Edits to a nanobody against a copper amine oxidase-like N-terminal domain-containing protein

The target is a copper amine oxidase-like N-terminal domain-containing protein from a bioreactor metagenome.

Target sequence: MLKRKIIITIGATTMTAGTDTVTLDAPAYINADSYTMLPVRAIAESFGATVTWDAASKTVTVLSGQRIISMTIGSKTMYINGTPVAMNTAAAITSDRTFLPVRDLANALGISAINWTEASGTVTLN

Starting nanobody, numbered sequentially along the chain: QVQLQESGGGLEQAGDSLRLSCAASGLTDSIFAMGWFRQAPGKEREFVAYITFRGGRTYYTNSVKGRFTISRDNAKNTVYLQMNSLKPEDTAVYYCARQDDPDGPLTESNAAYWGQGTQVTVSS

Backbone model:
């Protein structure tokens, strides 16, 4: 429904969502296994999703239209409407924010295109 | 339009050294990682080594650690595989592979583009 272009650069403290500039509490990074880790809340909310955190279970829930996505820190499995989806690296907390690999976050949110620009270290999501 | 041009293959004796090169052209600003796979006769193609273009992190299969070194020259969009202390079991066709997906290690399924392969033969 909401179609926005996300431009997020490794290490930067802001990202672009359509024409908006969004401040990031924690920047995107590439982890030790070469996964590009993106901040879940900042990106999900830029598409109009609602994000909640349960500290007891260490679980983030994203409500996006009819989609309910849940991910537990340290798990390589996320759930989309109750269906398990395997990820190649675990959901992580960095600087008190939840991060997912770019491909898994795009899959969860129904984002169709991922592009990389090496010179600037920039990921573009459409 | 996208090409990977491999060079440096050949015939060597066990214990010798050989250096492979792979130059990428086309859409080179999208390169996330490049590396090498090899296929020995009668075997499946296997991962050898890769290097990320951002940060220059290197990864190796266990059988080549300490003998092979992968390096890069980002300005030339070229990666190198320095193969020292060659063994007969290193005999294979070596394929350059390129990953443009910014998510995860270089794998057979994650490689966007492949070279044509260069033969390395190590005699005992």
């Amino acid at each position: 429904m909401l179609k926005r272009k996300i431009i997020i650069t490794i290490g930067a403290t802001t990202m672009t969502a359509g024409t908006d500039t969004v401040t990031l509490d924690a920047p995107a990074y590439i982890n030790a296994d070469s996964y590009t880790m993106l901040p879940v809340r900042a990106i999900a909310e830029s598409f109009g999703a609602t994000v909640t955190w349960d500290a007891a279970s260490k679980t983030v829930t994203v409500l996006s239209g009819q989609r309910i996505i849940s991910m537990t820190i340290g798990s390589k499995t996320m759930y989309i409407n109750g269906t398990p989806v395997a990820m190649n690296t675990a959901a992580a907390i960095t600087s008190d924010r939840t991060f997912l690999p770019v491909r898994d976050l795009a899959n969860a949110l129904g984002i169709s295109a991922i592009n990389w620009t090496e010179a600037s270290g920039t990921v573009t999501l459409n | 339009q996208v090409q990977l041009q491999e060079s440096g293959g050949g015939l060597e004796q066990a214990g010798d050294s050989l250096r492979l090169s792979c130059a990428a052209s086309g859409l080179t600003d999208s390169i996330f990682a490049m590396g090498w796979f090899r296929q020995a006769p009668g075997k499946e193609r296997e991962f050898v080594a890769y290097i990320t273009f951002r940060g220059g992190r290197t990864y190796y299969t266990n059988s080549v650690k300490g003998r092979f070194t992968i390096s890069r020259d980002n300005a030339k969009n070229t990666v190198y595989l320095q193969m020292n202390s060659l063994k007969p079991e290193d005999t294979a066709v070596y394929y350059c592979a390129r990953q443009d997906d910014p998510d995860g290690p270089l794998t057979e399924s994650n490689a966007a583009y492949w070279g044509q392969g260069t033969q390395v033969t190590v005699s005992s």

All structures and binding outcomes here are computed predictions, not measurements.

Q: The binder's Phe32, in CDR1, rests against target Ile30, Ser34 and Trp116. Its Arg54, in CDR2, lies against target Trp116 and Gly121 and hydrogen-bonds to the Glu118 backbone. Does binding survive F32Q/R54H intact?

A: No, predicted binding weakens sharply, and the binder cannot be placed reliably. Lost packing around target Trp116 is a plausible cause, though this trial cannot separate the edits.

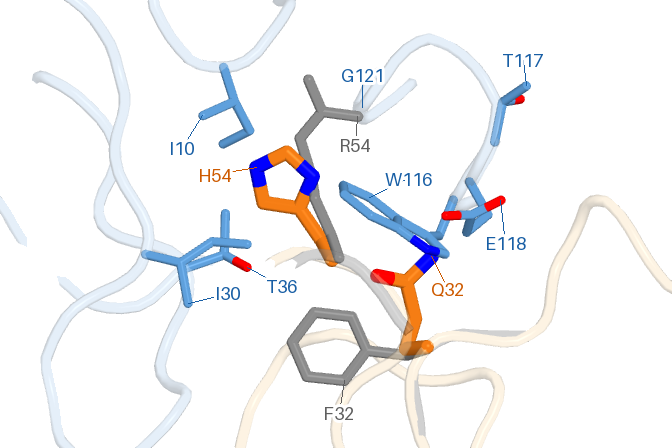
F32Q/R54H overlaid on the earlier pose near target Ile30, Trp116 and Glu118, with old side chains gray, new ones orange and target residues blue. In every panel, a dashed line is a polar contact in that particular model; the description keeps to bonds found in a majority of the models.

Q: In CDR2, Arg57 only grazes target Ile30, Asn31, Ala32 and Ser34. Is the R57S version a better binder than the running best, still the starting design?

A: No, it is predicted to be far poorer, with no dependable pose. Such light contacts hardly explain this; perhaps serine is too small to cover the patch.

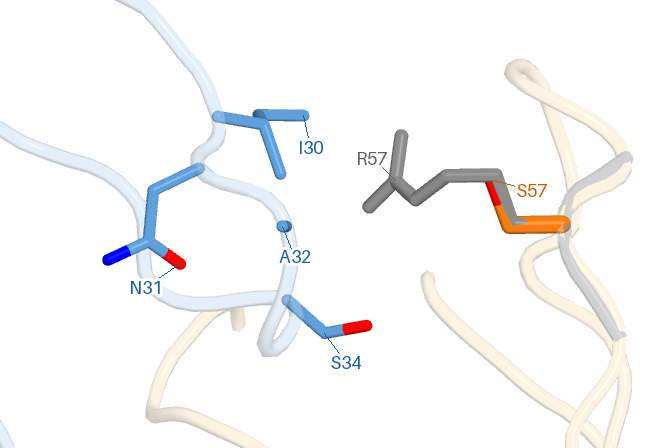
R57S overlaid on the earlier pose, beside target Ile30, Asn31, Ala32 and Ser34.

Q: In CDR1, the Ile31 backbone hydrogen-bonds to target Trp116, while Phe32 meets target Ile30, Ser34 and Trp116. Does I31L/F32Y bring about stronger binding?

A: No, modelled binding weakens greatly and the pose is uncertain. Both edits are conservative, so the site may be sensitive to altered branching, an added hydroxyl, or both.

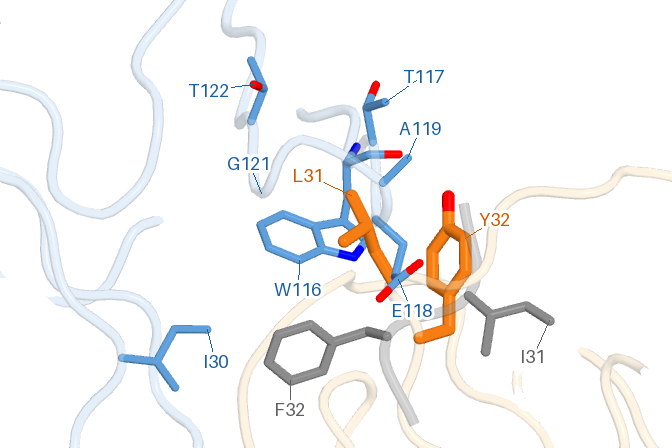
I31L/F32Y overlaid on the earlier pose, near target Ile30, Trp116 and Glu118.

Q: Gly104, in CDR3, shares a backbone-to-backbone hydrogen bond with target Ser34. What would you anticipate from G104W?

A: A steep predicted decline, with no trustworthy placement. Glycine lets backbones approach closely, and there is probably no room here for a side chain.

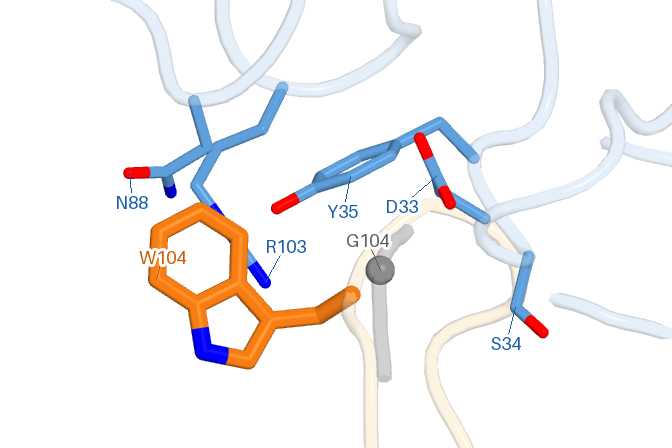
G104W overlaid on the earlier pose, by target Asp33, Ser34 and Tyr35.

Q: Return to the binder's Arg57, which brushes target Ile30, Asn31, Ala32 and Ser34. Does binding survive R57L intact?

A: Yes, predicted binding is about the same, and the starting design stays the running best. Leucine keeps those light contacts, and binder Arg54 gains a hydrogen bond to the target's Ala119 backbone. Since leucine serves where serine does not, size seems to matter more than charge.

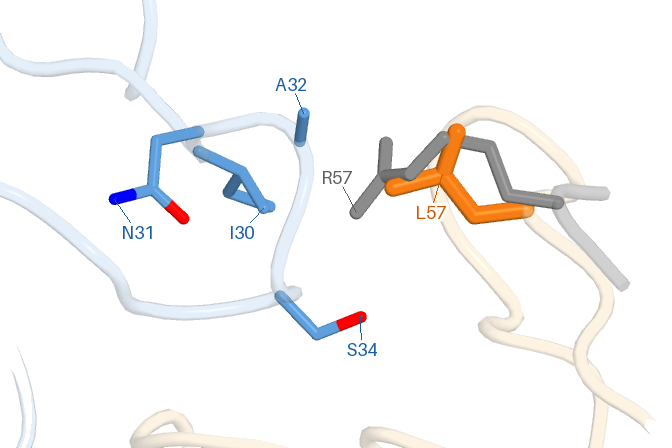
R57L beside target Ile30, Asn31, Ala32 and Ser34.

Q: Asp101, in CDR3, forms a salt bridge with target Arg103. Is the D101E version a better binder than the running best?

A: Yes, it is predicted to be far better and becomes the running best. The bridge persists, while binder Arg57 and Asp103 gain hydrogen bonds to the backbones of target Asn31 and Arg103, respectively. Glutamate's extra methylene may let the charges meet with less strain, helping the loops settle.

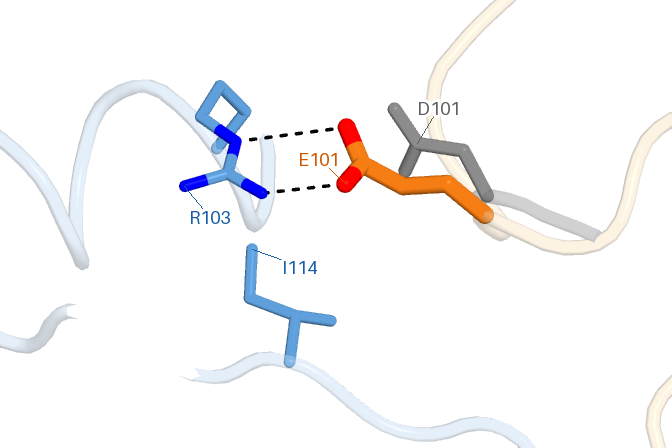
D101E with target Arg103 and Ile114.

Q: In CDR3, Pro102 hydrogen-bonds through its backbone to target Thr36 and nestles against Ile114 and Trp116. Binder Asp103 lies against target Tyr35, Val102 and Arg103, bonding to the backbones of the latter two. Does P102Y/D103L bring about stronger binding?

A: No, computed binding falls sharply, leaving no clear pose. Tyrosine may crowd proline's niche, and leucine's side chain cannot hydrogen-bond; either could be responsible.

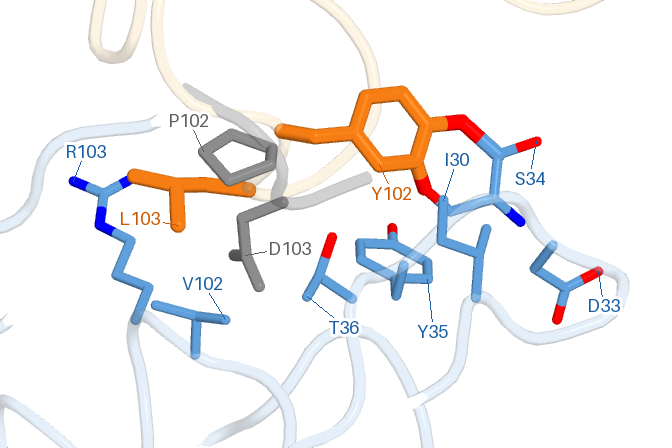
P102Y/D103L near target Tyr35, Thr36, Val102 and Arg103.

Q: Pro105, in CDR3, sits against target Tyr35. If you tried P105Y, what would you expect?

A: A large predicted decline, without a reliable pose. Proline both stiffens a loop and fits well against aromatic rings, and the edit may forfeit both benefits.

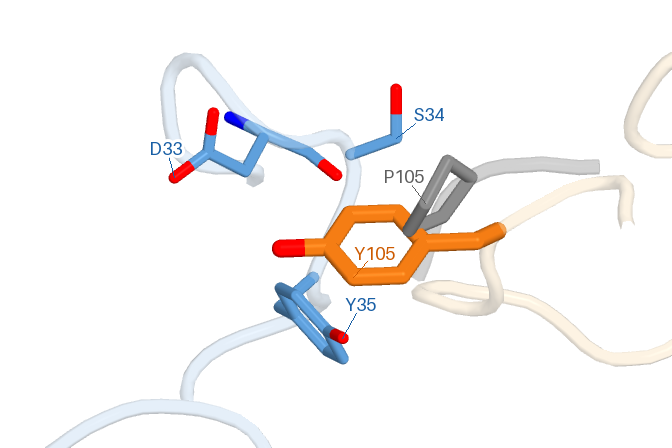
P105Y overlaid on the earlier pose, near target Asp33, Ser34 and Tyr35.

Q: In the starting pose, binder Phe32 contacts target Ile30, Ser34 and Trp116. Does the running best's binding survive F32N intact?

A: No, it weakens greatly in the prediction, and the placement becomes doubtful. Small, polar asparagine probably cannot replace a phenyl ring on this largely hydrophobic patch.

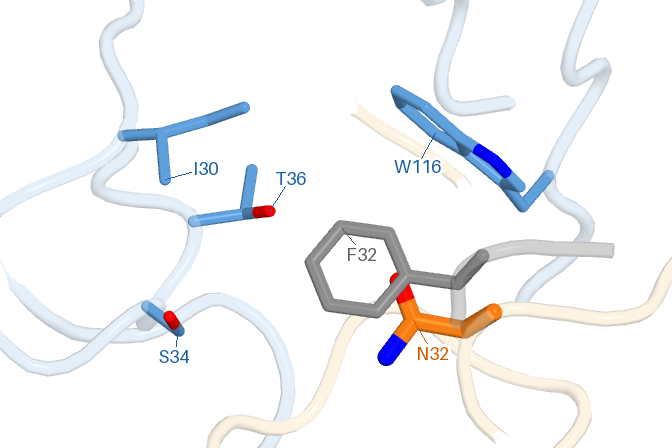
F32N among target Ile30, Ser34, Thr36 and Trp116.

Q: In CDR2, Thr52 skims target Ser34. Binder Arg54 lies against target Trp116 and Gly121 and hydrogen-bonds to the Glu118 and Ser120 backbones. Is the T52I/R54F version a better binder?

A: Yes, it is predicted to be better, and both edits carry forward. Ile52 lightly meets target Ile30 and Ser34, and Phe54 covers target Ile10, Trp116, Ser120 and Gly121. Binder Tyr59 gains a hydrogen bond to target Ser34, and framework Arg72 a salt bridge to target Glu118, while binder Asp103 loses its bond to the target's Arg103 backbone. Broader nonpolar packing may outweigh the lost hydrogen bonds, but neither edit can be credited alone.

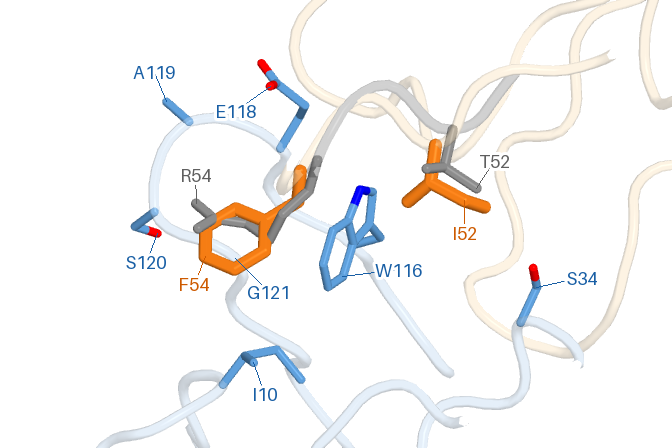
T52I/R54F with target Ile10, Ser34, Trp116 and Gly121.

Q: Tyr59, in CDR2, hydrogen-bonds to target Ser34 and the Ala32 backbone, and binder Pro105 leans on target Tyr35. Does Y59I/P105K bring about stronger binding than the new running best?

A: No, predicted binding is much weaker. Ile59 makes no lasting contact, while Lys105 turns to target Asp33, with packing, a backbone hydrogen bond and a salt bridge. These gains apparently cannot repay what the pair gives up.

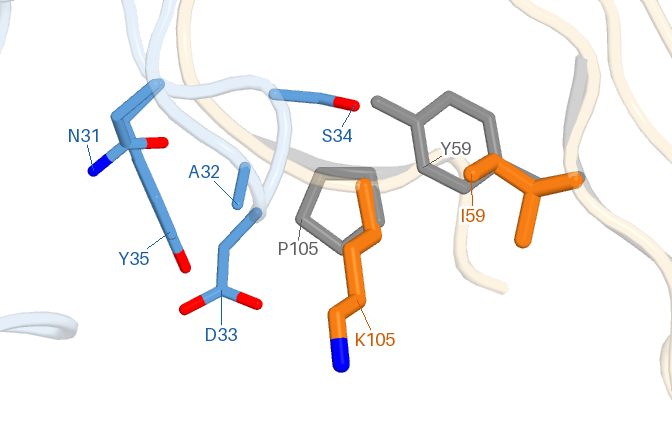
Y59I/P105K near target Ala32, Asp33, Ser34 and Tyr35.

Q: Phe53, in CDR2, rests on target Glu118, and binder Glu101 pairs with target Arg103. What would you anticipate from F53W/E101D?

A: A decline in predicted binding. Both new residues keep those contacts, but binder Arg72 loses its bridge to target Glu118. Given the D101E result, the shorter acid is a likely contributor, though tryptophan may share the blame.

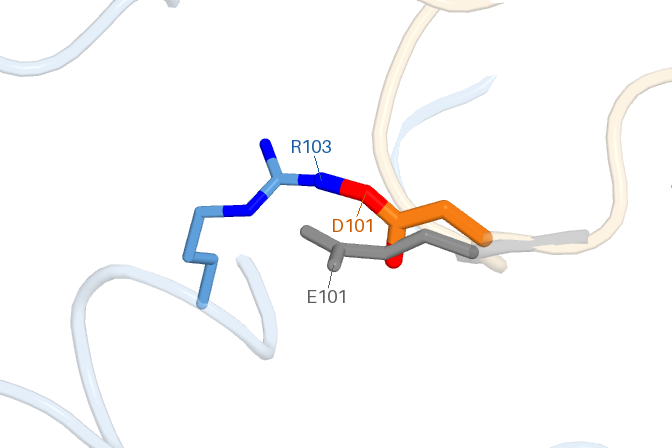
The E101D edit beside target Arg103.

Q: Binder Phe54 covers target Ile10, Trp116, Ser120 and Gly121, and binder Pro102 engages target Thr36, Ile114 and Trp116. Does binding survive F54R/P102F intact?

A: No, modelled binding drops steeply. Arg54 meets target Ile30, Trp116 and Gly121, but Phe102 merely grazes target Arg103. Binder Glu101 loses its salt bridge, and binder Asp103 shifts from target Val102 and Arg103 to Thr36. This suggests a displaced CDR3, although both edits may contribute.

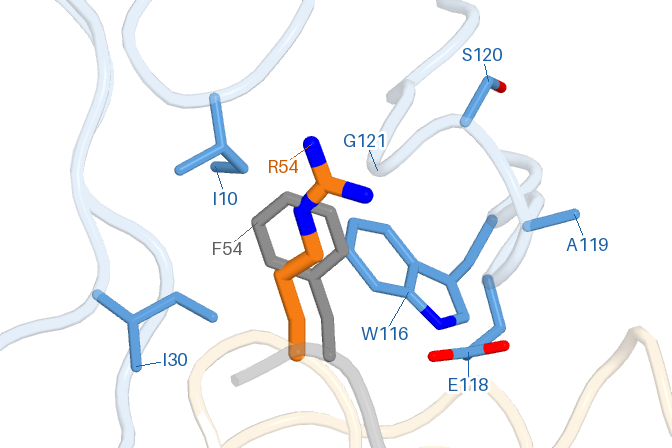
The F54R edit near target Ile10, Ile30, Trp116 and Gly121.

Q: Take binder Pro102 alone, bonded to target Thr36 and tucked against Ile114 and Trp116. Is the P102E version a better binder than the running best?

A: No, it is predicted to be much poorer. Glutamate keeps that packing and part of the hydrogen bonding, touches target Val102 and forms a salt bridge with target Arg103, while binder Asp103 loses contact with target Val102. Losing proline's compact, rigid ring and putting charge in a hydrophobic niche probably cost more than the bridge returns.

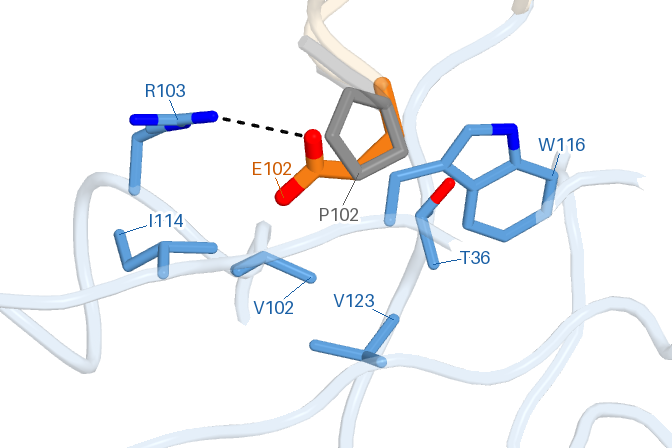
P102E among target Thr36, Val102, Arg103, Ile114 and Trp116.

Q: Binder Gly104 pairs its backbone with that of target Ser34, next to the acidic Asp33. Does G104R bring about stronger binding?

A: No, computed binding weakens severely, and no convincing pose emerges. As with tryptophan, the side chain probably obstructs the backbone's approach.

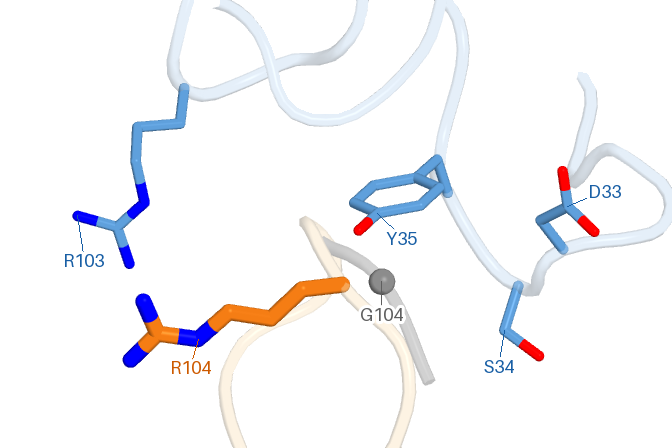
G104R by target Asp33, Ser34, Tyr35 and Arg103.

Q: If you tried the smaller edit G104T, at that same backbone contact with target Ser34, what would you expect?

A: Another large predicted decline, with the pose unresolved. Even threonine is not tolerated, suggesting a need for glycine's tiny size or its unusual backbone angles.

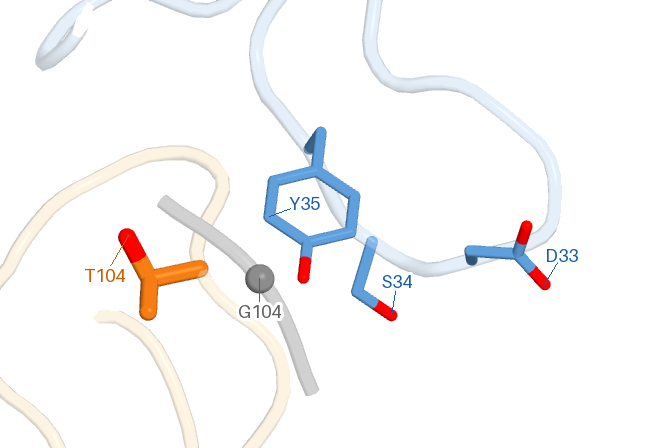
G104T overlaid on the earlier pose, by target Asp33, Ser34 and Tyr35.

Q: The binder's Asp103 lies against target Tyr35, Val102 and Arg103. Does binding survive D103S intact?

A: Yes, and it is predicted to improve, so the edit joins the running best. Ser103 instead contacts target Thr36 and hydrogen-bonds to its backbone, while binder Pro102 loses its backbone-to-backbone bond there. A small hydroxyl may fit better than a carboxylate that forms no salt bridge.

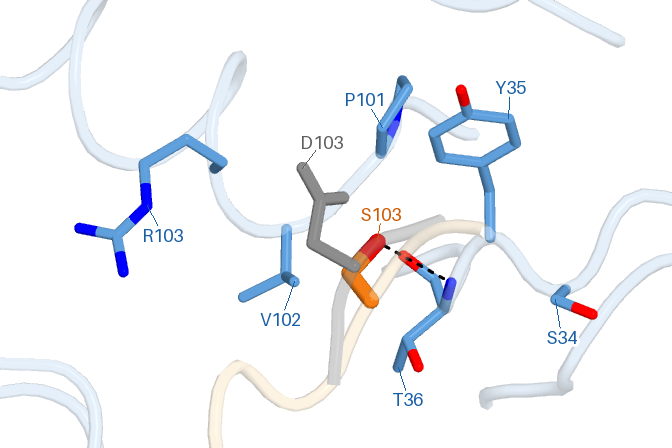
D103S near target Tyr35, Thr36, Val102 and Arg103.

Q: Ile31, in CDR1, hydrogen-bonds through its backbone to target Trp116. Is the I31E version a better binder than the running best?

A: No, it is predicted to be far poorer and cannot be placed with confidence. A backbone contact does not explain this, though repulsion from the nearby target Glu118 might.

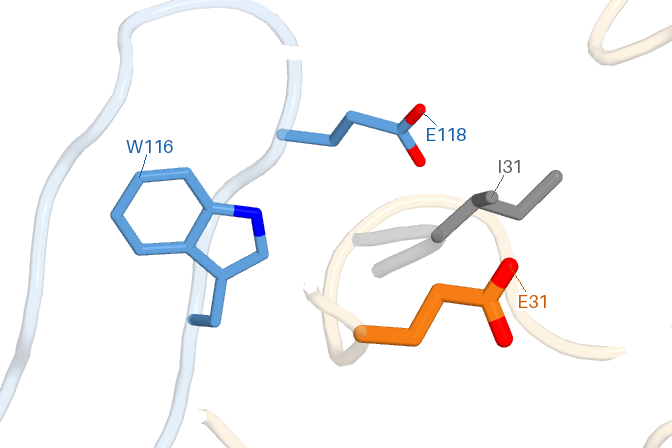
I31E near target Trp116 and Glu118.

The best design overall carries T52I/R54F/D101E/D103S. It is predicted to bind far better than the start, with a confidently modelled interface.

Final sequence: QVQLQESGGGLEQAGDSLRLSCAASGLTDSIFAMGWFRQAPGKEREFVAYIIFFGGRTYYTNSVKGRFTISRDNAKNTVYLQMNSLKPEDTAVYYCARQDEPSGPLTESNAAYWGQGTQVTVSS

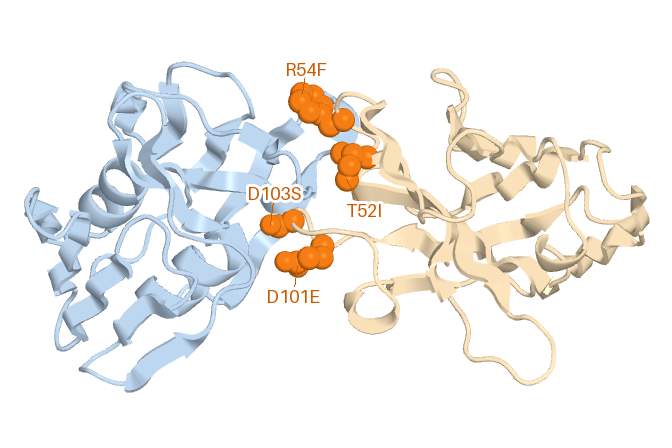
The final complex, with the target pale blue, the binder pale orange and the side chains changed by T52I/R54F/D101E/D103S as orange spheres.

The predictions favor a binder that surrounds target Trp116 with nonpolar rings: Phe32 toward target Ile30, Pro102 toward target Ile114, and Phe54, tested together with Ile52, toward target Ile10. They also favor matched charges, with binder Glu101 serving better than aspartate opposite target Arg103, and binder Arg72 facing target Glu118 alongside the binder's Phe53.

Along target Asn31 to Thr36, they favor a close, hydrogen-bonded fit. In the binder, that means a small serine at 103, glycine at 104 and proline at 105, supported by Tyr50, Tyr59 and a sizeable side chain at 57. They argue against bulk at 104, replacing either proline, polar amides at 32, an acid at 31 and serine at 57. A new salt bridge is not expected to make up for disturbing the shape of CDR3.